Nanobody design against a bacterial HicB family antitoxin

The target is a HicB family antitoxin from a bacterial type II toxin-antitoxin system, and the sequence used may be just one domain of it.

Target sequence: MSHKFTAIVQQHGPFWIGWIVEVPGVNGQGSTRRELLDSLRSALRQTLEMNRDDALAAAEPPYEQEMIEVEAP

The binder is a 126-residue nanobody, numbered sequentially along its chain and not by an antibody scheme.

Starting design: QVQLQESGGGLVQAGGSLRLSCAASGGDRPLLVMAWFRQAPGKAREFAAGITLVPPRTDYEDSVKGRFTISRDNAKNTMYLQMNSLKPEDTAVYYCAAAEVGYGSGKLSGVKYDYWGKGTQVTVSS

Structure prediction before any mutation:
Amino acid sequence: MSHKFTAIVQQHGPFWIGWIVEVPGVNGQGSTRRELLDSLRSALRQTLEMNRDDALAAAEPPYEQEMIEVEAP
Amino acid sequence: QVQLQESGGGLVQAGGSLRLSCAASGGDRPLLVMAWFRQAPGKAREFAAGITLVPPRTDYEDSVKGRFTISRDNAKNTMYLQMNSLKPEDTAVYYCAAAEVGYGSGKLSGVKYDYWGKGTQVTVSS
């Protein structure tokens, strides 16, 4: 199941602009609403990957990884 | 092609104030993130302050917090940096930077900026 995130979307002149509520540093734009949502999906994926990579690079061995789940708000 | 033009630099005595401007032109897509970087002689360029259109927020480097204020006039596509209580350590070339989208981290210092101005010199004398 894919994770769900909240996008805020607005018109700005002839463009659509927006951002992801749950993940700081993710915004996007497009000529259409669909293009905006595609921009946000791309930026979100890249941000999550980068944040994960940066955090893992900072870990000093020995370490272990554990998966945890939290209930959605 | 987006072009960024800084203005407002100059020579000022310590304790004084300057207001930098960065006018964006040549493109029609929104610039969702804009920032000021600065480079002192012999040092790496460093982030000073940033601002986003959405969500509306600002970030500041710790050494300028409380003294510098970044703002943006969206109708004029222009960003400003009000610099108060200037110190000799603030002497640098100040660069305007912008991106059509900002992503990658929660800090605006980590954004990959697409466009850069040529810079404006700020010199603070004691």

The site on the target spans strand residues from Gln10 to Trp19, a loop at Pro24 to Val26, a strand running from Asn27 to Gln29, and a helical face from Ser39 to Asn51. The nanobody approaches it with its three binding loops, CDR1, CDR2 and CDR3. All structures and binding outcomes here are computed predictions, not measurements. Each trial makes replacements in the best design so far, called the baseline, and is compared with it.

The first trial is Gly106Asn in CDR3, and the result is expected to be a stronger binder. The glycine only grazes target Pro24 and Gly25, and asparagine extends that light contact to Asn51. Elsewhere, binder Lys112 gains contact with target Met50, while binder Tyr103 loses a backbone hydrogen bond to Gly25. These mixed changes do not clearly explain the gain. Asn106 enters the baseline.

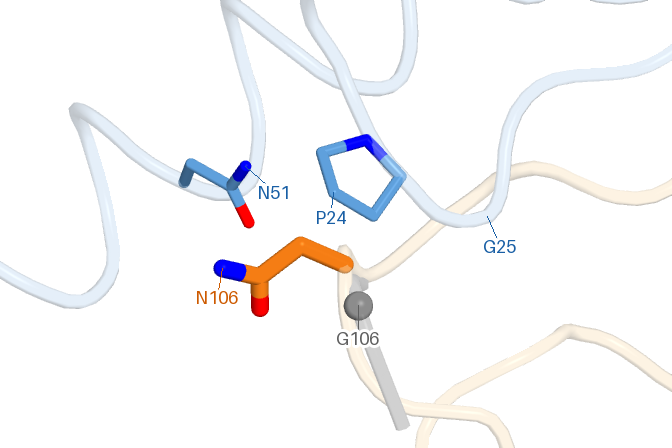
Gly106Asn near target Pro24, Gly25 and Asn51, with the old side chain gray, the new one orange and target residues blue. Throughout, dashed lines are the polar contacts of just the one model drawn; a bond that most other predictions lack is treated as absent in the text.

Leu32Pro, in CDR1, is expected to give a much weaker binder. The leucine rests against target Ile17, Asn27, Gly28 and Gln29, and with proline the complex cannot be modelled reliably. Proline has a shorter reach and restricts the backbone, so it probably cannot cover this strand surface as leucine does.

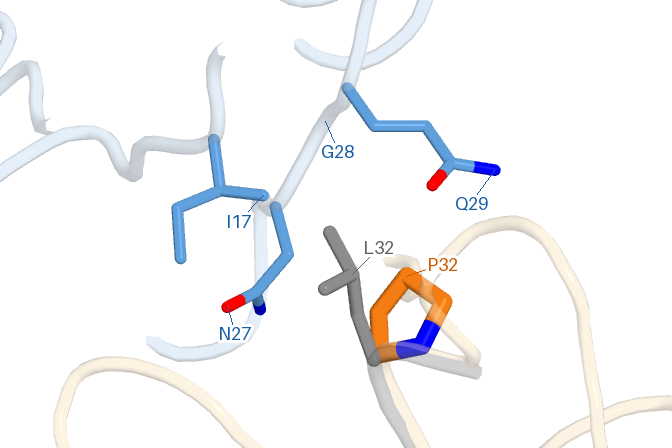
Leu32Pro beside target Ile17, Asn27, Gly28 and Gln29.

With Arg29Ser/Gly102Ile, a much weaker binder is expected. In the baseline, Arg29 of CDR1 lies against target Phe15 and Gln29, and Gly102 of CDR3 hydrogen-bonds through its backbone to target Asn27. The variant has no dependable binding position. Serine gives up reach, and isoleucine branches close to a bonded backbone, but their effects cannot be separated.

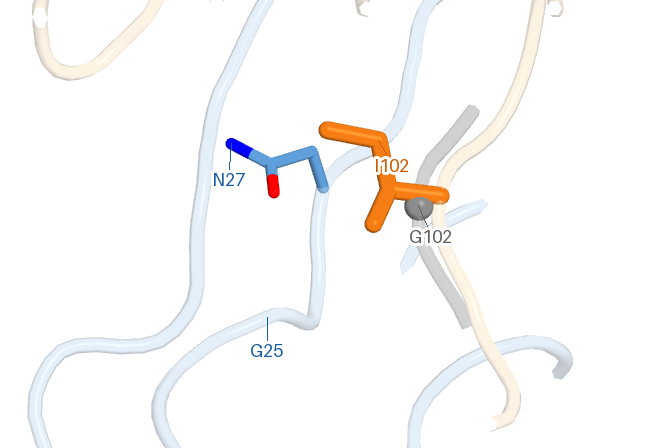
The Gly102Ile replacement with target Gly25 and Asn27.

Next comes Arg57Val in CDR2, which is expected to be a far weaker binder. The arginine only brushes target Pro24 and Gly25, yet the prediction finds no convincing complex without it. So light a contact does not explain the loss; the arginine may instead support the nanobody's own loops.

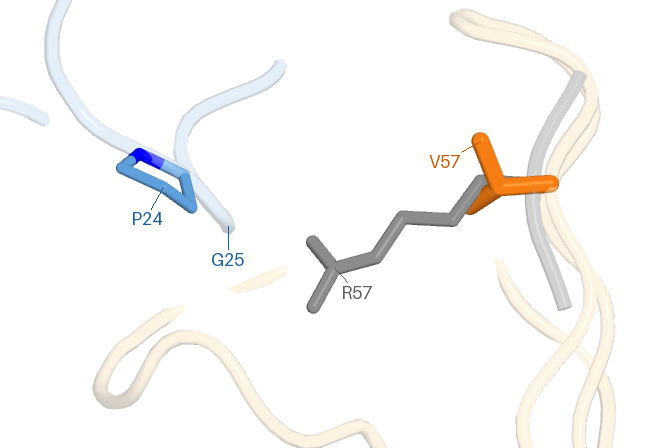
Arg57Val near target Pro24 and Gly25.

Val101Leu in CDR3 is expected to make a weaker binder. Both side chains sit against target Gly28. Binder Tyr103 gains hydrogen bonds to Gly25 and Gln46, but binder Gly102 loses its backbone pairing with Asn27, and Lys112 leaves Met50. The longer leucine may nudge the loop out of its close fit along the target strand.

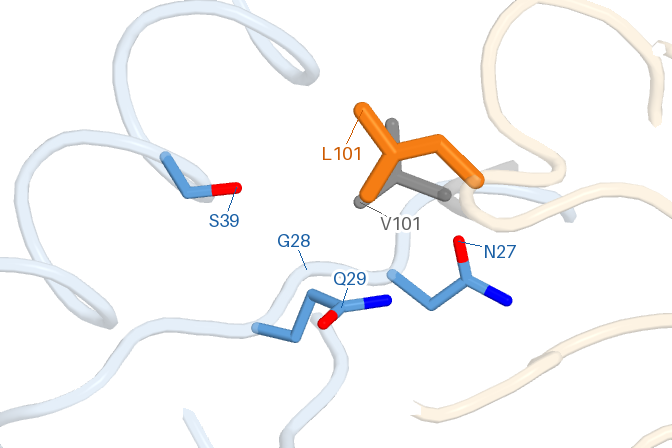
Val101Leu with target Asn27, Gly28, Gln29 and Ser39.

The CDR1 pair Pro30Asn/Val33Gly is expected to be a much weaker binder. Pro30 contacts target His12, Phe15 and Gln29 and makes a backbone hydrogen bond to Gln29, while Val33 just reaches Asn27. No reliable arrangement emerges for the variant. A polar residue beside Phe15 or a more flexible loop could each be responsible.

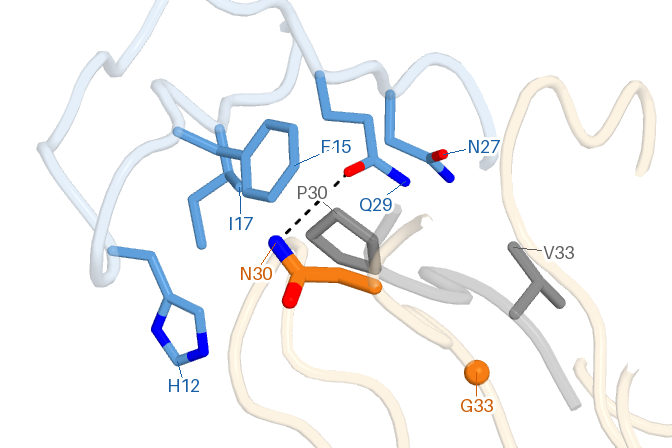
Pro30Asn/Val33Gly with target His12, Phe15, Ile17, Asn27 and Gln29.

Arg29Lys is expected to leave binding about as strong as before. Where arginine leans on target Phe15 and Gln29, lysine only skims them. Close contact here therefore seems dispensable, at least when the side chain stays long and positively charged. The baseline keeps arginine.

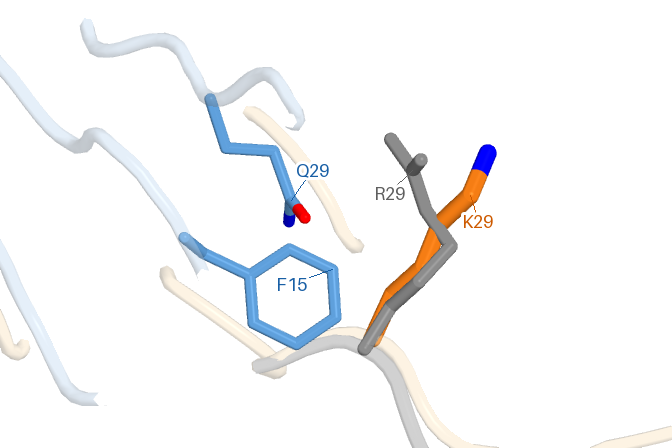
Arg29Lys beside target Phe15 and Gln29.

Glu100Tyr, in CDR3, is expected to be neither a stronger nor a weaker binder. Both residues hold target Gln29 through a backbone hydrogen bond, although binder Pro30 loses some contact with that glutamine. A bond made by the main chain can survive a very different side chain, which probably explains the tolerance. Glu100 stays.

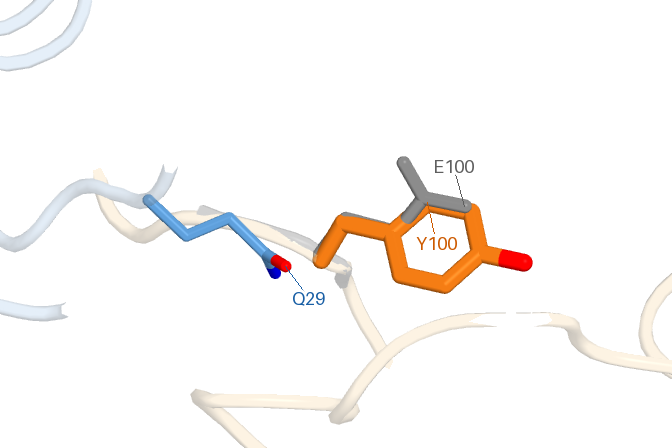
Glu100Tyr beside target Gln29.

A weaker binder is expected from Gly104Gln in CDR3. The glycine's backbone hydrogen-bonds to Thr47 on the target helix, whereas glutamine makes only glancing contact with Gly25, Thr47 and Met50. Binder Gly102 also loses its backbone pairing with Asn27, and Tyr103 leaves Ala43. Adding a side chain seems to disturb the loop's close approach to the helix.

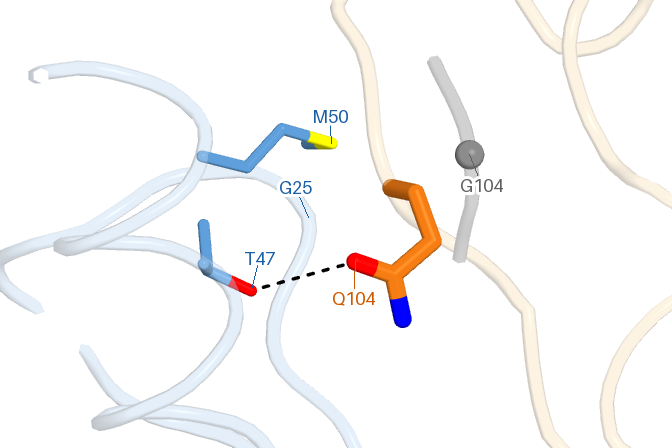
Gly104Gln with target Gly25, Thr47 and Met50, the old binder laid onto the new pose.

Pro55Thr in CDR2 is expected to produce a far weaker binder. The proline lies against target Trp19, and the threonine variant cannot be placed on the target with confidence. Proline rings stack well on aromatic rings and also stiffen loops, so threonine may forfeit both benefits.

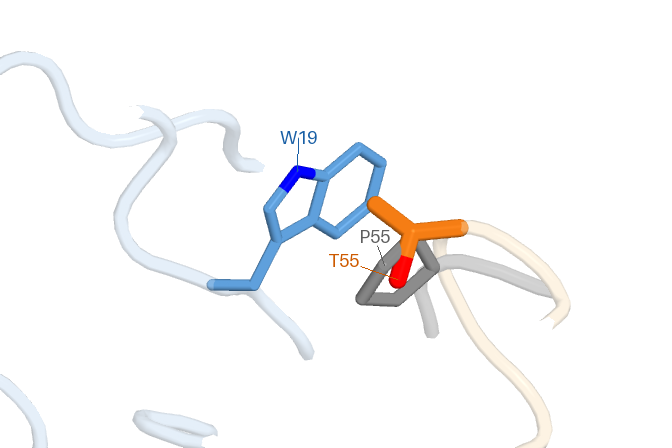
Pro55Thr beside target Trp19.

Gly104Phe is expected to be a much weaker binder. In place of the glycine bonded to target Thr47 is a rigid aromatic ring, and no trustworthy complex is predicted. Taken with the glutamine result, this suggests that there is little room between the target's loop and its helix.

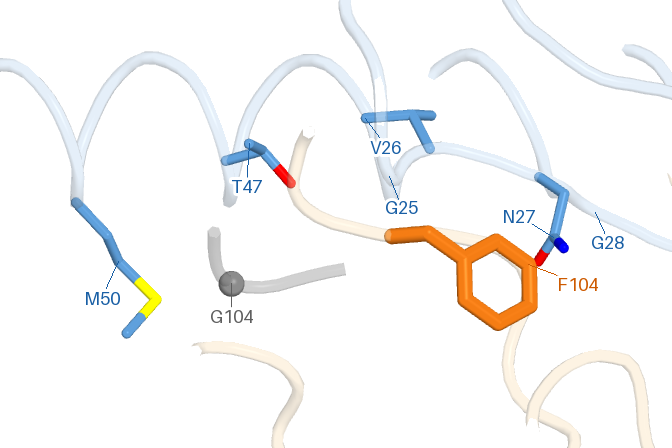
Gly104Phe, laid onto the earlier design's pose, with target Gly25 to Gly28, Thr47 and Met50.

For Gly102Gln, the expectation is a stronger binder. Glutamine adds contact with target Gly25 and retains a backbone hydrogen bond to Asn27, though the direct backbone-to-backbone pairing goes. Binder Pro30 regains contact with Ile17, while Gly104 loses its bond to Thr47 and Tyr103 leaves Ala43. The new contact may outweigh the losses, and glutamine, unlike isoleucine, is unbranched near the backbone. Gln102 joins Asn106 in the baseline.

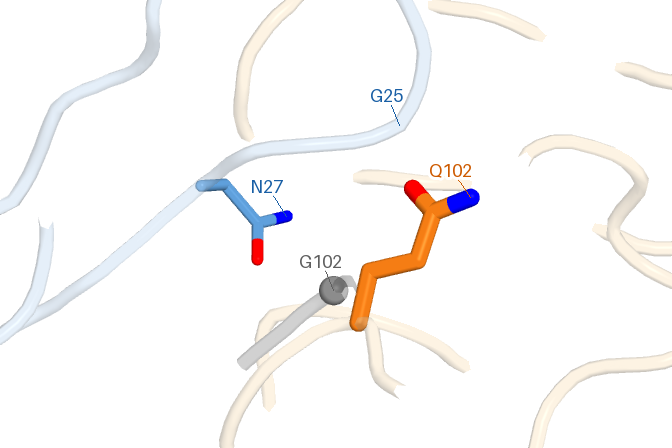
Gly102Gln with target Gly25 and Asn27.

Leu32Ile is expected to be a weaker binder. Isoleucine still meets target Ile17 and Asn27 but loses leucine's contact with Gly28, and new hydrogen bonds from binder Arg29 to Gln29 and binder Gln102 to Asn27 do not compensate. The two side chains are equal in size and both nonpolar, so shape is the likely difference.

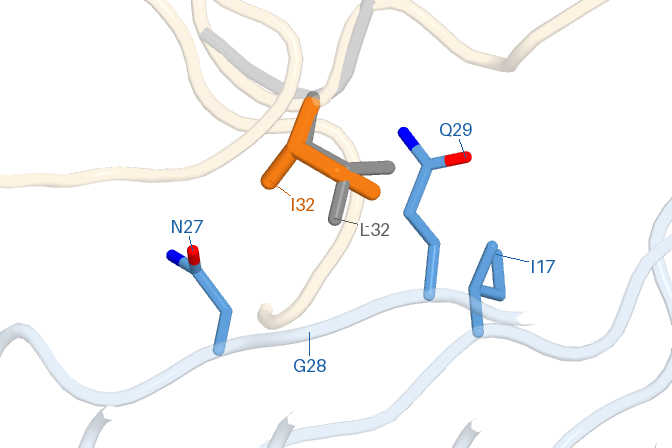
Leu32Ile beside target Ile17, Asn27, Gly28 and Gln29.

In CDR2, Leu53Arg is also expected to give a weaker binder. Arginine keeps leucine's contacts with target His12 and Ile17 and adds a hydrogen bond to His12, so the contacts alone do not account for the result. One possibility is that holding a charge beside nonpolar Ile17 costs more than the bond repays.

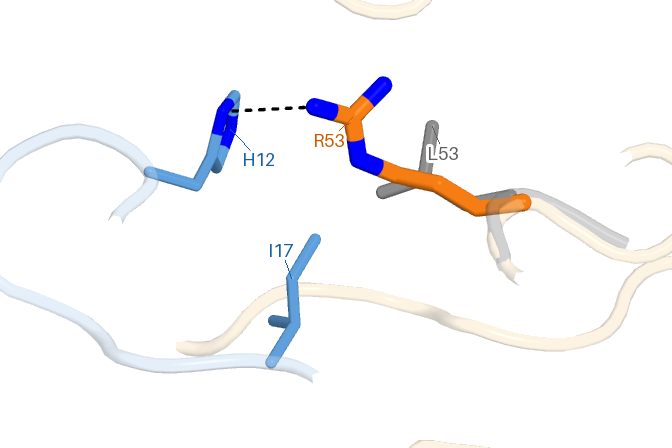
Leu53Arg with target His12 and Ile17.

Pro30Leu/Asn106Lys is expected to be a stronger binder. Leu30 keeps proline's contacts with target His12 and Phe15 and its backbone bond to Gln29, but gives up close contact with Ile17 and Gln29. Lys106 rests on target Pro24, as the asparagine does by this stage. Binder Gln102 recovers backbone pairing with Asn27 and Tyr103 returns to Ala43, while binder Leu32 and Leu53 move off Ile17. The nanobody may be settling more snugly along the strand, though neither replacement can be credited alone. Both enter the baseline.

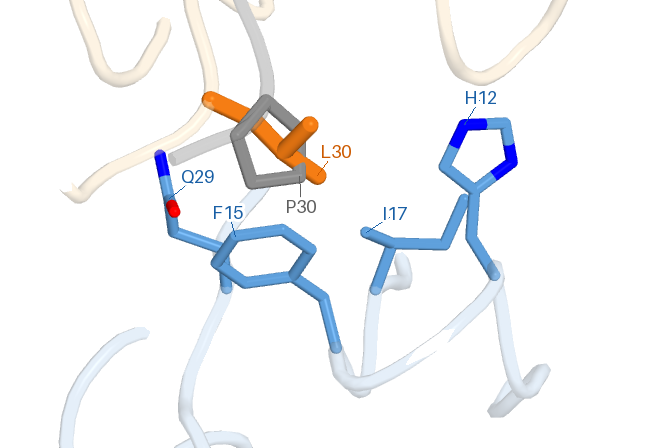
The Pro30Leu replacement with target His12, Phe15, Ile17 and Gln29.

From Gly104Arg, a weaker binder is expected. The backbone bond to target Thr47, present again in this baseline, survives, and arginine adds contacts with Gln46 and Met50. However, binder Tyr103 loses its own contact with Met50. Even a flexible side chain appears to crowd this spot, perhaps at its neighbor's expense.

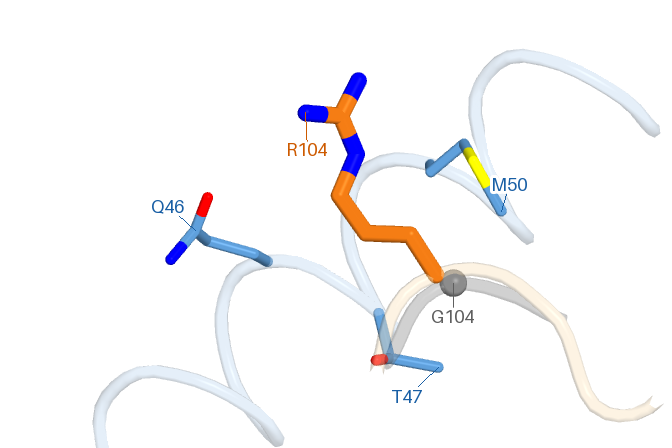
Gly104Arg with target Gln46, Thr47 and Met50.

The combination Leu32His/Lys106Tyr is expected to be a far weaker binder. Leu32 covers target Asn27, Gly28 and Gln29 and Lys106 lies on Pro24, but with rings at both positions the predicted complex becomes unreliable. The earlier results at position 32 make histidine a plausible cause, although tyrosine is not tested separately.

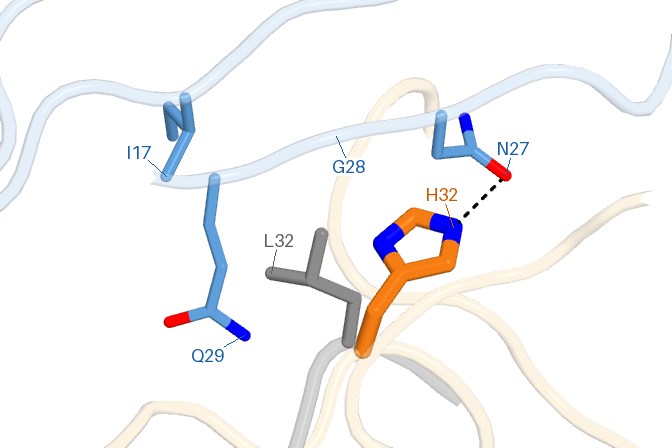
The Leu32His replacement with target Ile17, Asn27, Gly28 and Gln29.

Tyr103Phe in CDR3 is expected to be about as strong a binder as the baseline. Phenylalanine keeps the contacts with target Ala43, Gln46 and Met50, though the backbone bond to Gly25 is lost. The ring against the helix seems to matter more than the hydroxyl. Tyr103 is retained.

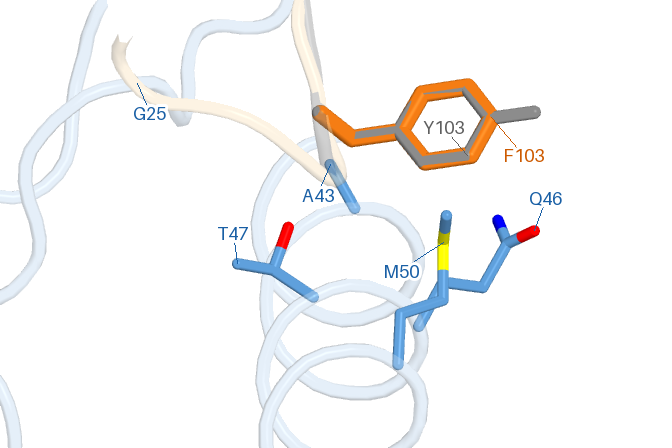
Tyr103Phe with target Gly25, Ala43, Gln46, Thr47 and Met50.

The best design overall carries Pro30Leu/Gly102Gln/Gly106Lys relative to the start. It is expected to be a much stronger binder than the starting nanobody, although its interface is predicted with only moderate confidence.

Final design: QVQLQESGGGLVQAGGSLRLSCAASGGDRLLLVMAWFRQAPGKAREFAAGITLVPPRTDYEDSVKGRFTISRDNAKNTMYLQMNSLKPEDTAVYYCAAAEVQYGSKKLSGVKYDYWGKGTQVTVSS

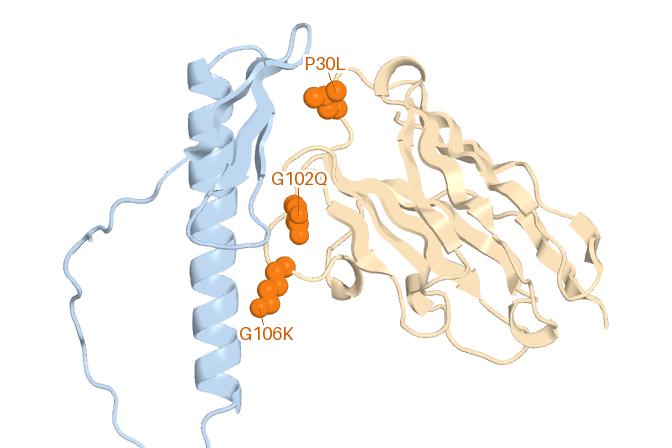
The whole final complex, with the target pale blue, the binder pale orange and the side chains that differ from the start as orange spheres.

The predictions favor a binder that follows the target's Gly25 to Gln29 stretch with backbone hydrogen bonds, made here by binder positions 30, 54, 100, 102 and 103. Around those bonds they favor well-fitted nonpolar side chains: Leu32 over target Asn27 to Gln29, Val101 against Gly28, Leu53 by His12 and Pro55 on Trp19. Binder Val54, never varied, also covers target Ile17 to Trp19. On the helix side, they favor an aromatic ring at binder position 103 and glycine at 104, next to target Thr47.

Glutamine is preferred to glycine at binder position 102, and Leu30 with Lys106 is favored as a pair. There is some latitude at 29, where lysine serves, and at 100, where tyrosine does. The predictions argue against adding bulk at 104, reshaping the side chains at 32 or 101, putting arginine at 53, or giving up Pro55 or Arg57, even though that arginine makes little contact with the target.